The target is a guanylate cyclase domain-containing protein from Alphaproteobacteria, and the binder is a 74-residue miniprotein.

Target sequence: MSPNEIDRKIAVIFVADVVGYSKHMEKDENATFKAYGECETILNKLLKKYKGSIFNTAGDSVLAEFPSAVNAVECAVDFQHDLKKRNDDQKIKVKLEFRIGINMGDVVMKDGNLLG

Starting binder sequence: QLTFDLPWVSIIVQDPDGNTITLFIGWTDDGKLRAVMYDPNTGTITDAEFPYDDSPKLREFLAEADEFFRRFLQ

Predicted starting complex, target first:
């Protein structure tokens, strides 16, 4: 790779966050925090299964990078499926829903940081 | 006419010039997965359904889409 080539790669960025998280927290902060932890446990298992690597978490958001769109989409689909199963259980009080977006494109790597 | 029930997944593939391909995956009412992809360069729309529990078919579709996305980004 020549020194004049920018270090470019195709990145697959997975972003998951909770629909209406603040409203859930206002209603019952402790129950919401517990529910989020349960959902995060589900997501972490799926991230490991599909080789996703978390690079940032902020509030209710989880950001991960995947080696391919295949892995990212399969992870997202399984996560949404497992969440639906959780939320259909009558014992579950706080029913969190997630939005998942996946962005794929060229990125520029500088000093180990991802530049969009 | 792109309508999906929640939950859904969106995939956006963007080249350096800002051209995009968008793929949406969501559930149908009968519990299947529906994938809709729009390619503005050709004007084509791909619309396919898969059983959730038949992951080889979904994986095959995604593998072909991933190859297409990578060529789009070249």
């Amino acid at each position: 790779m020549s020194p004049n080539e920018i270090d470019r790669k195709i990145a697959v960025i997975f972003v998951a966050d909770v629909v209406g998280y603040s409203k859930h927290m206002e209603k019952d902060e402790n129950a919401t925090f517990k529910a989020y932890g349960e959902c995060e446990t589900i997501l972490n298992k799926l991230l490991k299964k599909y080789k996703g690597s978390i690079f940032n978490t902020a509030g209710d958001s989880v950001l991960a990078e995947f080696p391919s769109a295949v892995n990212a989409v399969e992870c997202a689909v399984d996560f949404q499926h497992d969440l639906k199963k959780r939320n259909d259980d009558q014992k579950i009080k706080v029913k969190l829903e997630f939005r998942i977006g996946i962005n794929m494109g060229d990125v520029v790597m500088k000093d180990g940081n991802l530049l969009g | 006419q792109l309508t999906f029930d929640l939950p859904w997944v969106s995939i956006i593939v963007q080249d350096p010039d800002g051209n995009t391909i968008t793929l949406f995956i969501g559930w149908t009412d009968d519990g299947k997965l529906r994938a809709v992809m729009y390619d503005p360069n050709t004007g084509t729309i791909t619309d396919a359904e898969f059983p959730y529990d038949d992951s080889p078919k979904l994986r095959e579709f995604l593998a072909e889409a991933d190859e297409f996305f990578r060529r789009f980004l070249q």

The structures and the binding effects described here are all computed rather than measured, so experiments could tell a different story.

The first design changes one binder residue, Leu73Lys, near the end of the binder's helix. It is a far poorer predicted binder than the starting design, which remains the best design so far. Leu73 rests against the target's Ile10, Met104 and Gly105. With lysine there, the model no longer settles on a reliable placement for the side chain. A likely reason is charge: lysine's charged end gains little beside the greasy side chains of Ile10 and Met104.

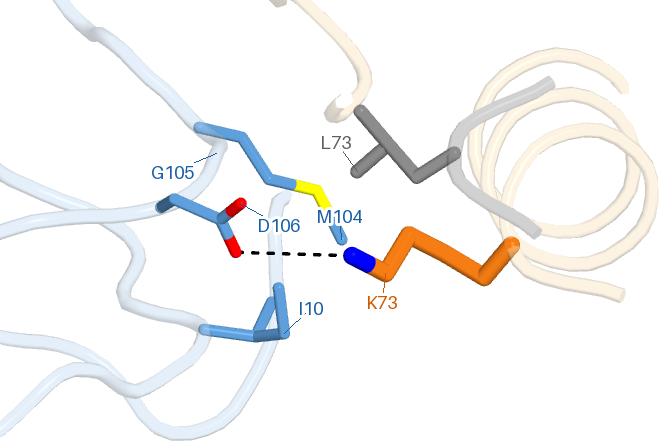
Leu73Lys on the binder, with the old side chain in gray, the new one in orange and the target's Ile10, Met104, Gly105 and Asp106 in blue. Here and below, any dashes link polar atoms that lie close in one sampled model; a bond that most other predictions lack is treated as absent in the text.

The next design makes two changes in the binder's strands, Ile12Val in the first and Ile25Arg in the second. The pair scores far below the best design so far and is dropped. Ile12 pairs its backbone with the backbones of the target's Ile102 and Met104, while Ile25 lies against the target's Val77. Neither new residue is placed with confidence. Arginine brings a charge to a spot that faces a nonpolar valine, which may be part of the cost, but the two changes cannot be separated.

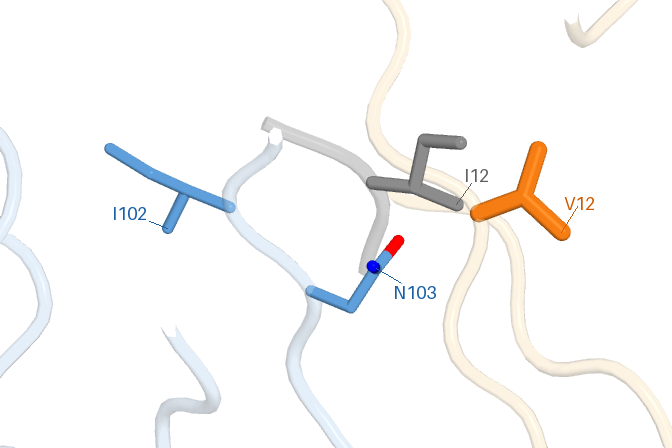
Ile12Val on the binder's first strand, beside the target's Ile102 and Asn103.

Two changes on the helix follow, Leu62Trp and Leu73Phe. Together they are predicted to impair binding severely, so the starting design stays in place. Leu62 nestles against the target's Val70, Val73 and Glu74, and Leu73 against Ile10, Met104 and Gly105. Both replacements keep a largely nonpolar character but add a bulky aromatic ring, and the model loses a dependable position for each. Size is therefore a reasonable suspect, though either change could be responsible.

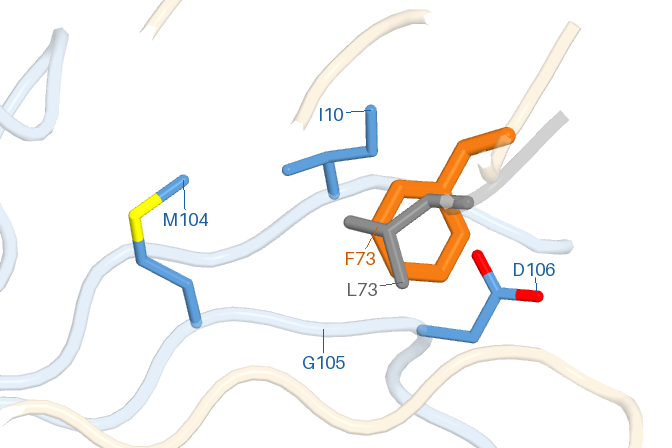
Leu73Phe on the binder's helix, near the target's Ile10, Met104, Gly105 and Asp106.

Here the changes are Tyr52Leu, in the loop before the helix, and Arg70Leu, on the helix. The calculation strongly disfavors the pair, and neither is kept. Tyr52 does two jobs: it lies against the target's Val77 and His81, and it hydrogen-bonds to Asp78. Arg70 rests on Met104. Leucine at 52 cannot form a side-chain hydrogen bond, which probably hurts, but with both new side chains poorly placed the loss cannot be assigned to one of them.

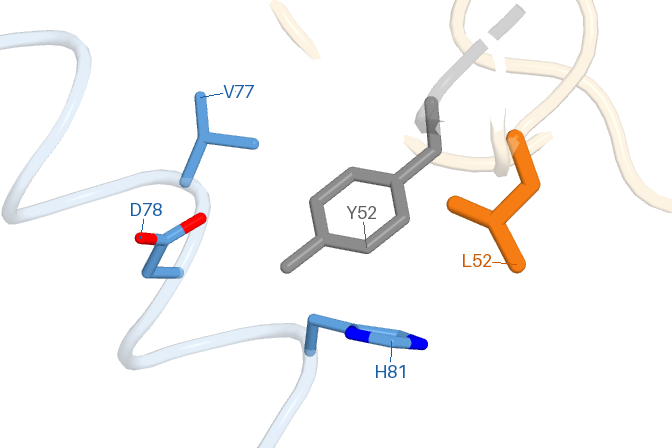
Tyr52Leu in the binder's loop, facing the target's Val77, Asp78 and His81.

This design swaps in two methionines, Gln14Met on the first strand and Phe69Met on the helix. It is a poorer predicted binder than the best design so far, and both changes are set aside. Yet the listed contacts survive: residue 14 still pairs backbone to backbone with the target's Met104, and residue 69 still packs against that same methionine. The contacts therefore do not explain the drop.

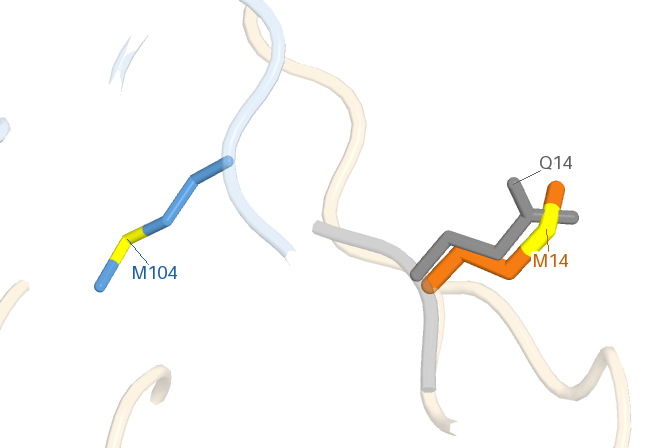
Gln14Met on the binder's first strand, next to the target's Met104.

Leu62Tyr is tried alone, at the helix position that faces the target's Val70, Val73 and Glu74. It scores below the best design so far, so Leu62 stays. The leucine's contacts with those three residues give way to a tyrosine whose position the model cannot fix. Tyrosine is larger and carries a polar hydroxyl, and it may simply suit this mostly nonpolar patch less well.

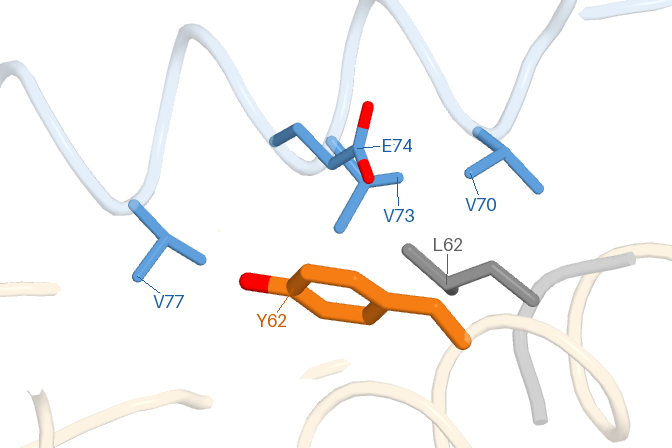
Leu62Tyr on the binder's helix, with the target's Val70, Val73, Glu74 and Val77.

The single change Asp66Glu lengthens an acidic side chain in the middle of the helix. It is predicted to boost binding, and it is carried forward in the new best design so far. Asp66 touches only the target's Val70. Glu66 lies against Ser68, Ala69 and Val70, and its side chain hydrogen-bonds to the backbone of Ala69 and Val70. The charge is unchanged, so the extra length is the likely source of the gain. Elsewhere, the backbone of the binder's Trp8 picks up a hydrogen bond to the target's Gln80.

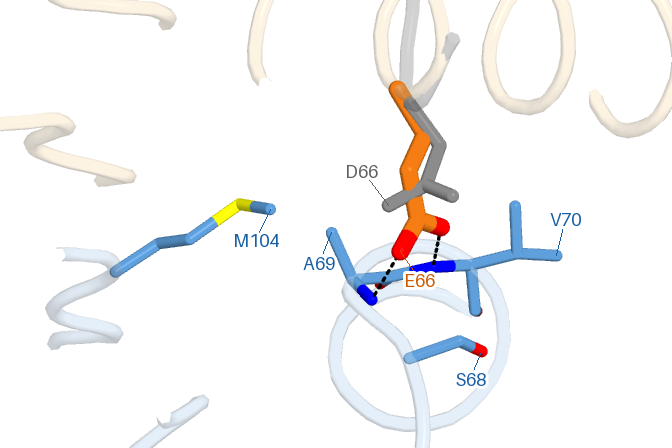
Asp66Glu on the binder's helix, with the target's Ser68, Ala69, Val70 and Met104.

Leu33Val trims a side chain on the binder's third strand. The calculation disfavors it, and leucine is retained. Leu33 packs against the target's Val77, whereas Val33 keeps no lasting contact with the target. Both residues are nonpolar, so the shorter reach of valine is the probable reason.

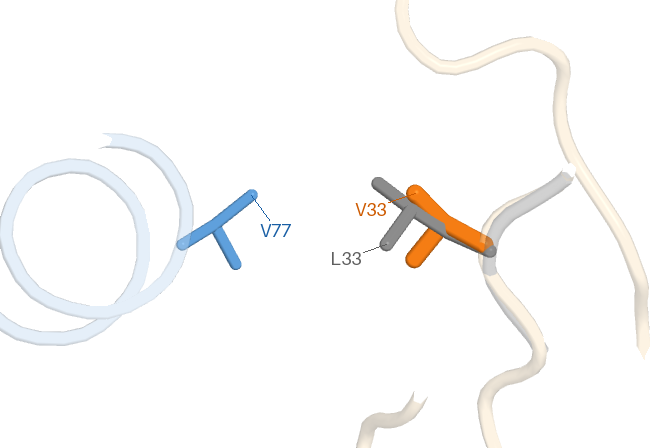
Leu33Val on the binder's third strand, near the target's Val77.

Leu73Ile returns to the end of the helix with a side chain of the same size and a different branching. It scores about level with the best design so far, so it is not adopted. Ile73 keeps the contacts with the target's Ile10, Met104 and Gly105 and adds Asp106, while the binder's Arg70 now reaches Ile10. Those additions bring no clear predicted benefit, perhaps because one nonpolar side chain is replacing another much like it.

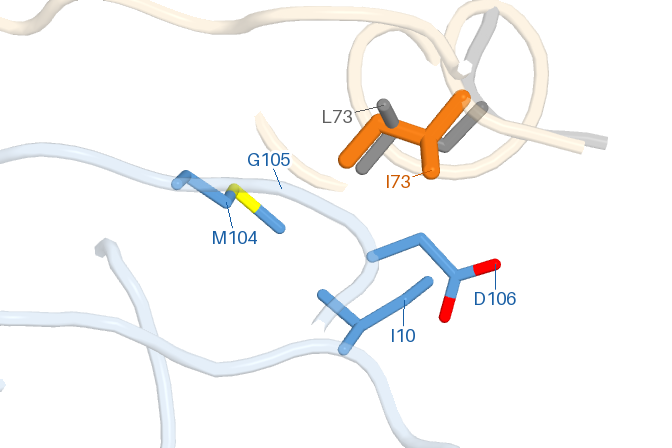
Leu73Ile on the binder's helix, with the target's Ile10, Met104, Gly105 and Asp106.

Val9Leu enlarges a nonpolar residue at the start of the first strand. It is predicted to diminish binding, and valine stays. The contact list points the other way: Val9 touches only the target's Ala76, while Leu9 touches Val73, Ala76, Ile100 and Ile102. Trp8 beside it also gains contact with Val77 and a backbone pairing with Ile100. More contacts do not guarantee a better prediction, and nothing listed here accounts for the loss.

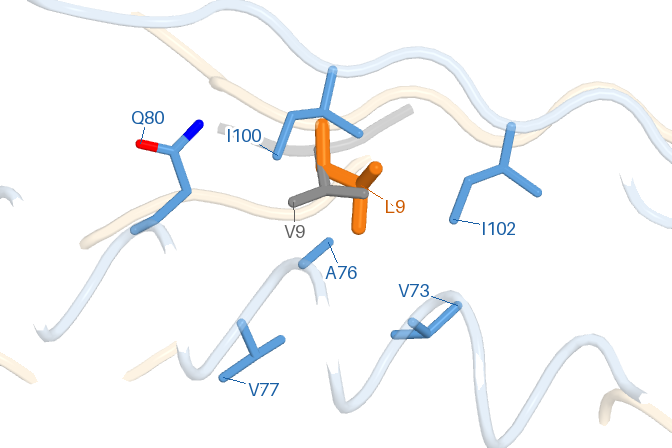
Val9Leu on the binder's first strand, with the target's Val73, Ala76, Val77, Gln80, Ile100 and Ile102.

Two polar replacements come together in this design, Tyr52Arg in the loop and Leu73Asn at the helix end. It falls far below the best design so far in predicted binding, and both are discarded. Tyr52 had packed on the target's Val77 and His81 and bonded to Asp78; Leu73 had covered Ile10, Met104 and Gly105. Neither new side chain finds a trustworthy position. Giving up nonpolar surface at both sites may explain it, but the shares are unknown.

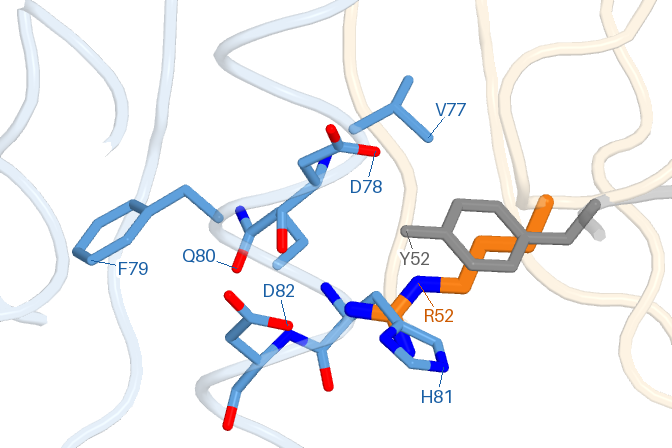
Tyr52Arg in the binder's loop, laid onto the earlier design's pose, with the target's Val77, Asp78, Phe79, Gln80, His81 and Asp82.

The changes now are Tyr52Lys and Glu66Asp, the second undoing the earlier lengthening. The pair is a far poorer predicted binder, so Tyr52 and Glu66 both remain. Lys52 holds no steady contact with the target. Asp66 still bonds to the backbone of Ala69 and touches Val70, but it loses Ser68 and the bond to Val70's backbone. Since Asp66 with Tyr52 is simply the starting design, which trails by less, the lysine probably adds to the loss.

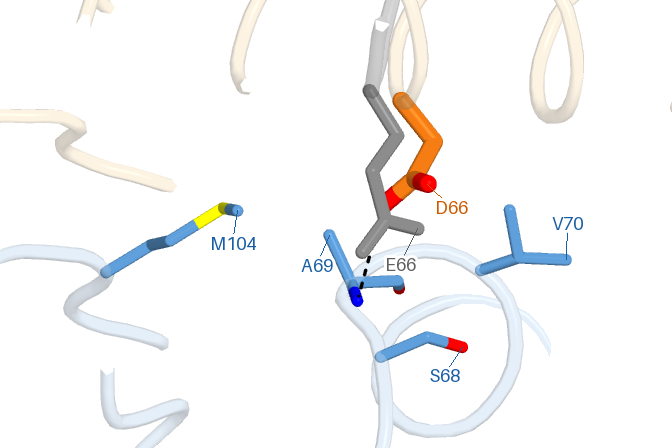
Glu66Asp on the binder's helix, with the target's Ser68, Ala69, Val70 and Met104.

Pro16Phe, in the loop after the first strand, is combined with Leu62Ile on the helix. The result is strongly disfavored by the calculation, and neither change is kept. Phe16 rests on the target's Arg8, Asp106 and Val108, where Pro16 touched only Asp106. Ile62 meets the same Val70 and Val73 as leucine, and the binder's Arg70 gains Ile10. On paper nothing is lost, so the contacts leave this result unexplained.

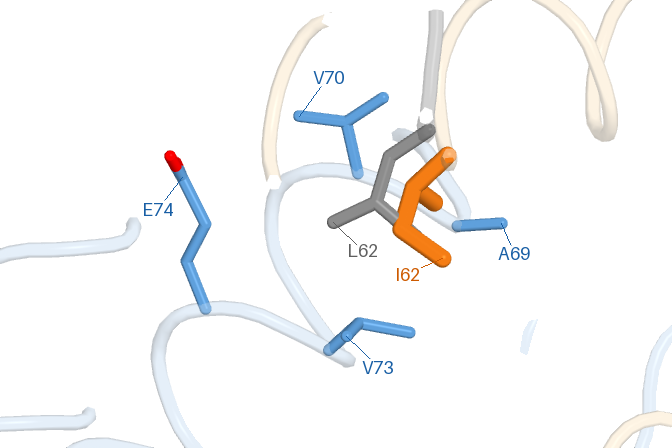
Leu62Ile on the binder's helix, with the target's Ala69, Val70, Val73 and Glu74.

This design joins Trp27Phe on the second strand to Ser55Arg near the start of the helix. It is favored by the calculation and becomes the best design so far, with both changes carried forward. Phe27 keeps the contact with the target's His81 but gives up Val77. Ser55 had no steady partner, whereas Arg55 forms salt bridges with Glu74 and Asp78, and the binder's Arg59 now also packs on Glu74. Opposite charges offer a natural explanation for the gain, although the share due to Phe27 is unknown.

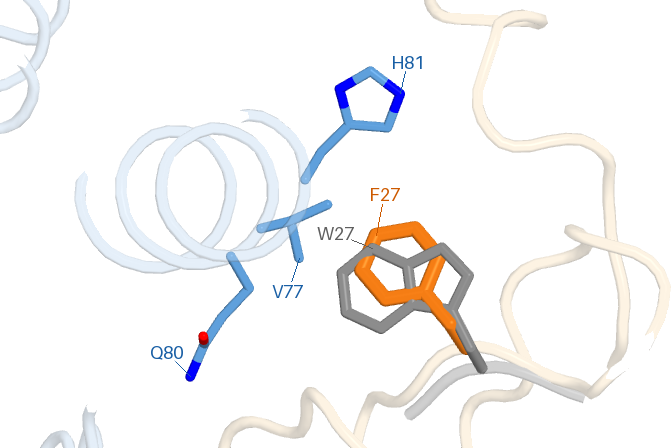
Trp27Phe on the binder's second strand, with the target's Val77, Gln80 and His81.

Trp8Tyr and Val13Phe both place an aromatic ring on the first strand. Together they score far below the best design so far and are rejected. Residue 8 keeps its backbone bond to the target's Gln80, and Phe13 adds Ala69 to the contact with Met104. Elsewhere, however, Arg55 loses its salt bridge with Glu74, and Glu66 loses Ser68 and its bond to Ala69's backbone. Those losses may contribute, but which change causes them is unclear.

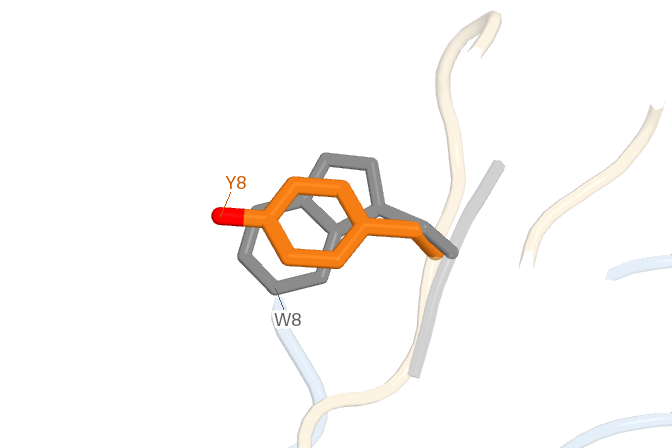
Trp8Tyr on the binder's first strand, where no target residue is close enough to be drawn.

The last design pairs Trp8Asp with Ile11Leu, again on the first strand. It is a better predicted binder, and both changes are kept. Asp8 retains the backbone bond to the target's Gln80, packs on that residue, and forms a salt bridge with Lys84. Leu11 keeps Ile102 but loses Val73. Val9 gains Val77, while Pro16 lets go of Asp106. The new pairing of opposite charges is the likeliest benefit, though Leu11 was never tested alone.

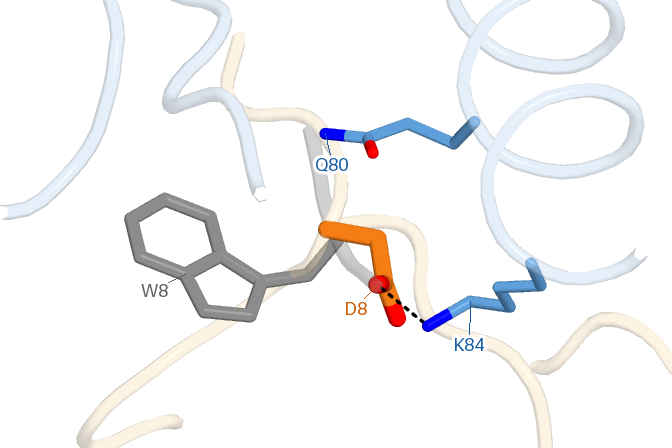
Trp8Asp on the binder's first strand, with the target's Gln80 and Lys84.

This is the overall best design. It carries Trp8Asp, Ile11Leu, Trp27Phe, Ser55Arg and Asp66Glu, and it is predicted to bind far better than the starting design.

Final binder sequence: QLTFDLPDVSLIVQDPDGNTITLFIGFTDDGKLRAVMYDPNTGTITDAEFPYDDRPKLREFLAEAEEFFRRFLQ

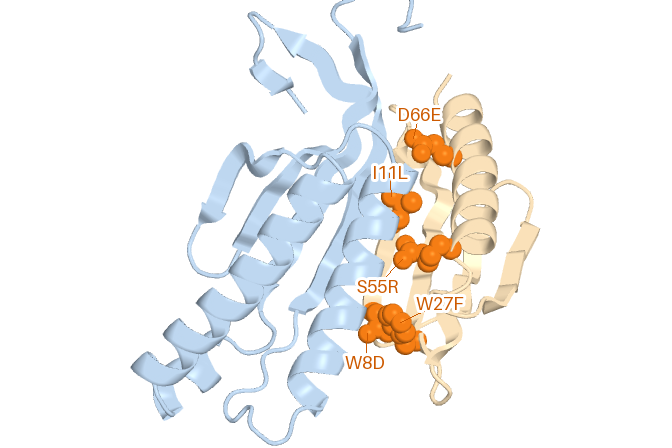
The whole final complex, with the target in pale blue, the binder in pale orange and the side chains that differ from the start as orange spheres.

What the predictions favor for this target is a nonpolar core ringed by well-placed charges. In the core, binder position 73 wants a mid-sized nonpolar side chain against Ile10 and Met104: leucine and isoleucine score alike, lysine does far worse, and phenylalanine and asparagine appear only in failing pairs. Position 62 favors leucine against Val70 and Val73; tyrosine is poorer alone, and tryptophan and isoleucine fail in company. Position 33 needs leucine's reach to Val77, and position 9 prefers valine to leucine, for reasons the contacts do not show.

Tyrosine at 52 combines an aromatic face for Val77 and His81 with a hydrogen bond to Asp78. Leucine, arginine and lysine all accompany large losses there, though always beside another change. Along the first strand, residues 10, 12 and 14 pair their backbones with the target's strand, and that pairing is worth preserving.

Around the core, charge should match the target. Glutamate at 66 suits the exposed backbone of Ala69 and Val70, and is the one improvement seen in isolation. Arginine at 55 faces Glu74 and Asp78, and aspartate at 8 faces Lys84; both look promising, but each arrived with a partner. The choices to avoid are charge against the nonpolar patch, extra bulk at 62, and the assumption that a longer contact list means a better predicted binder.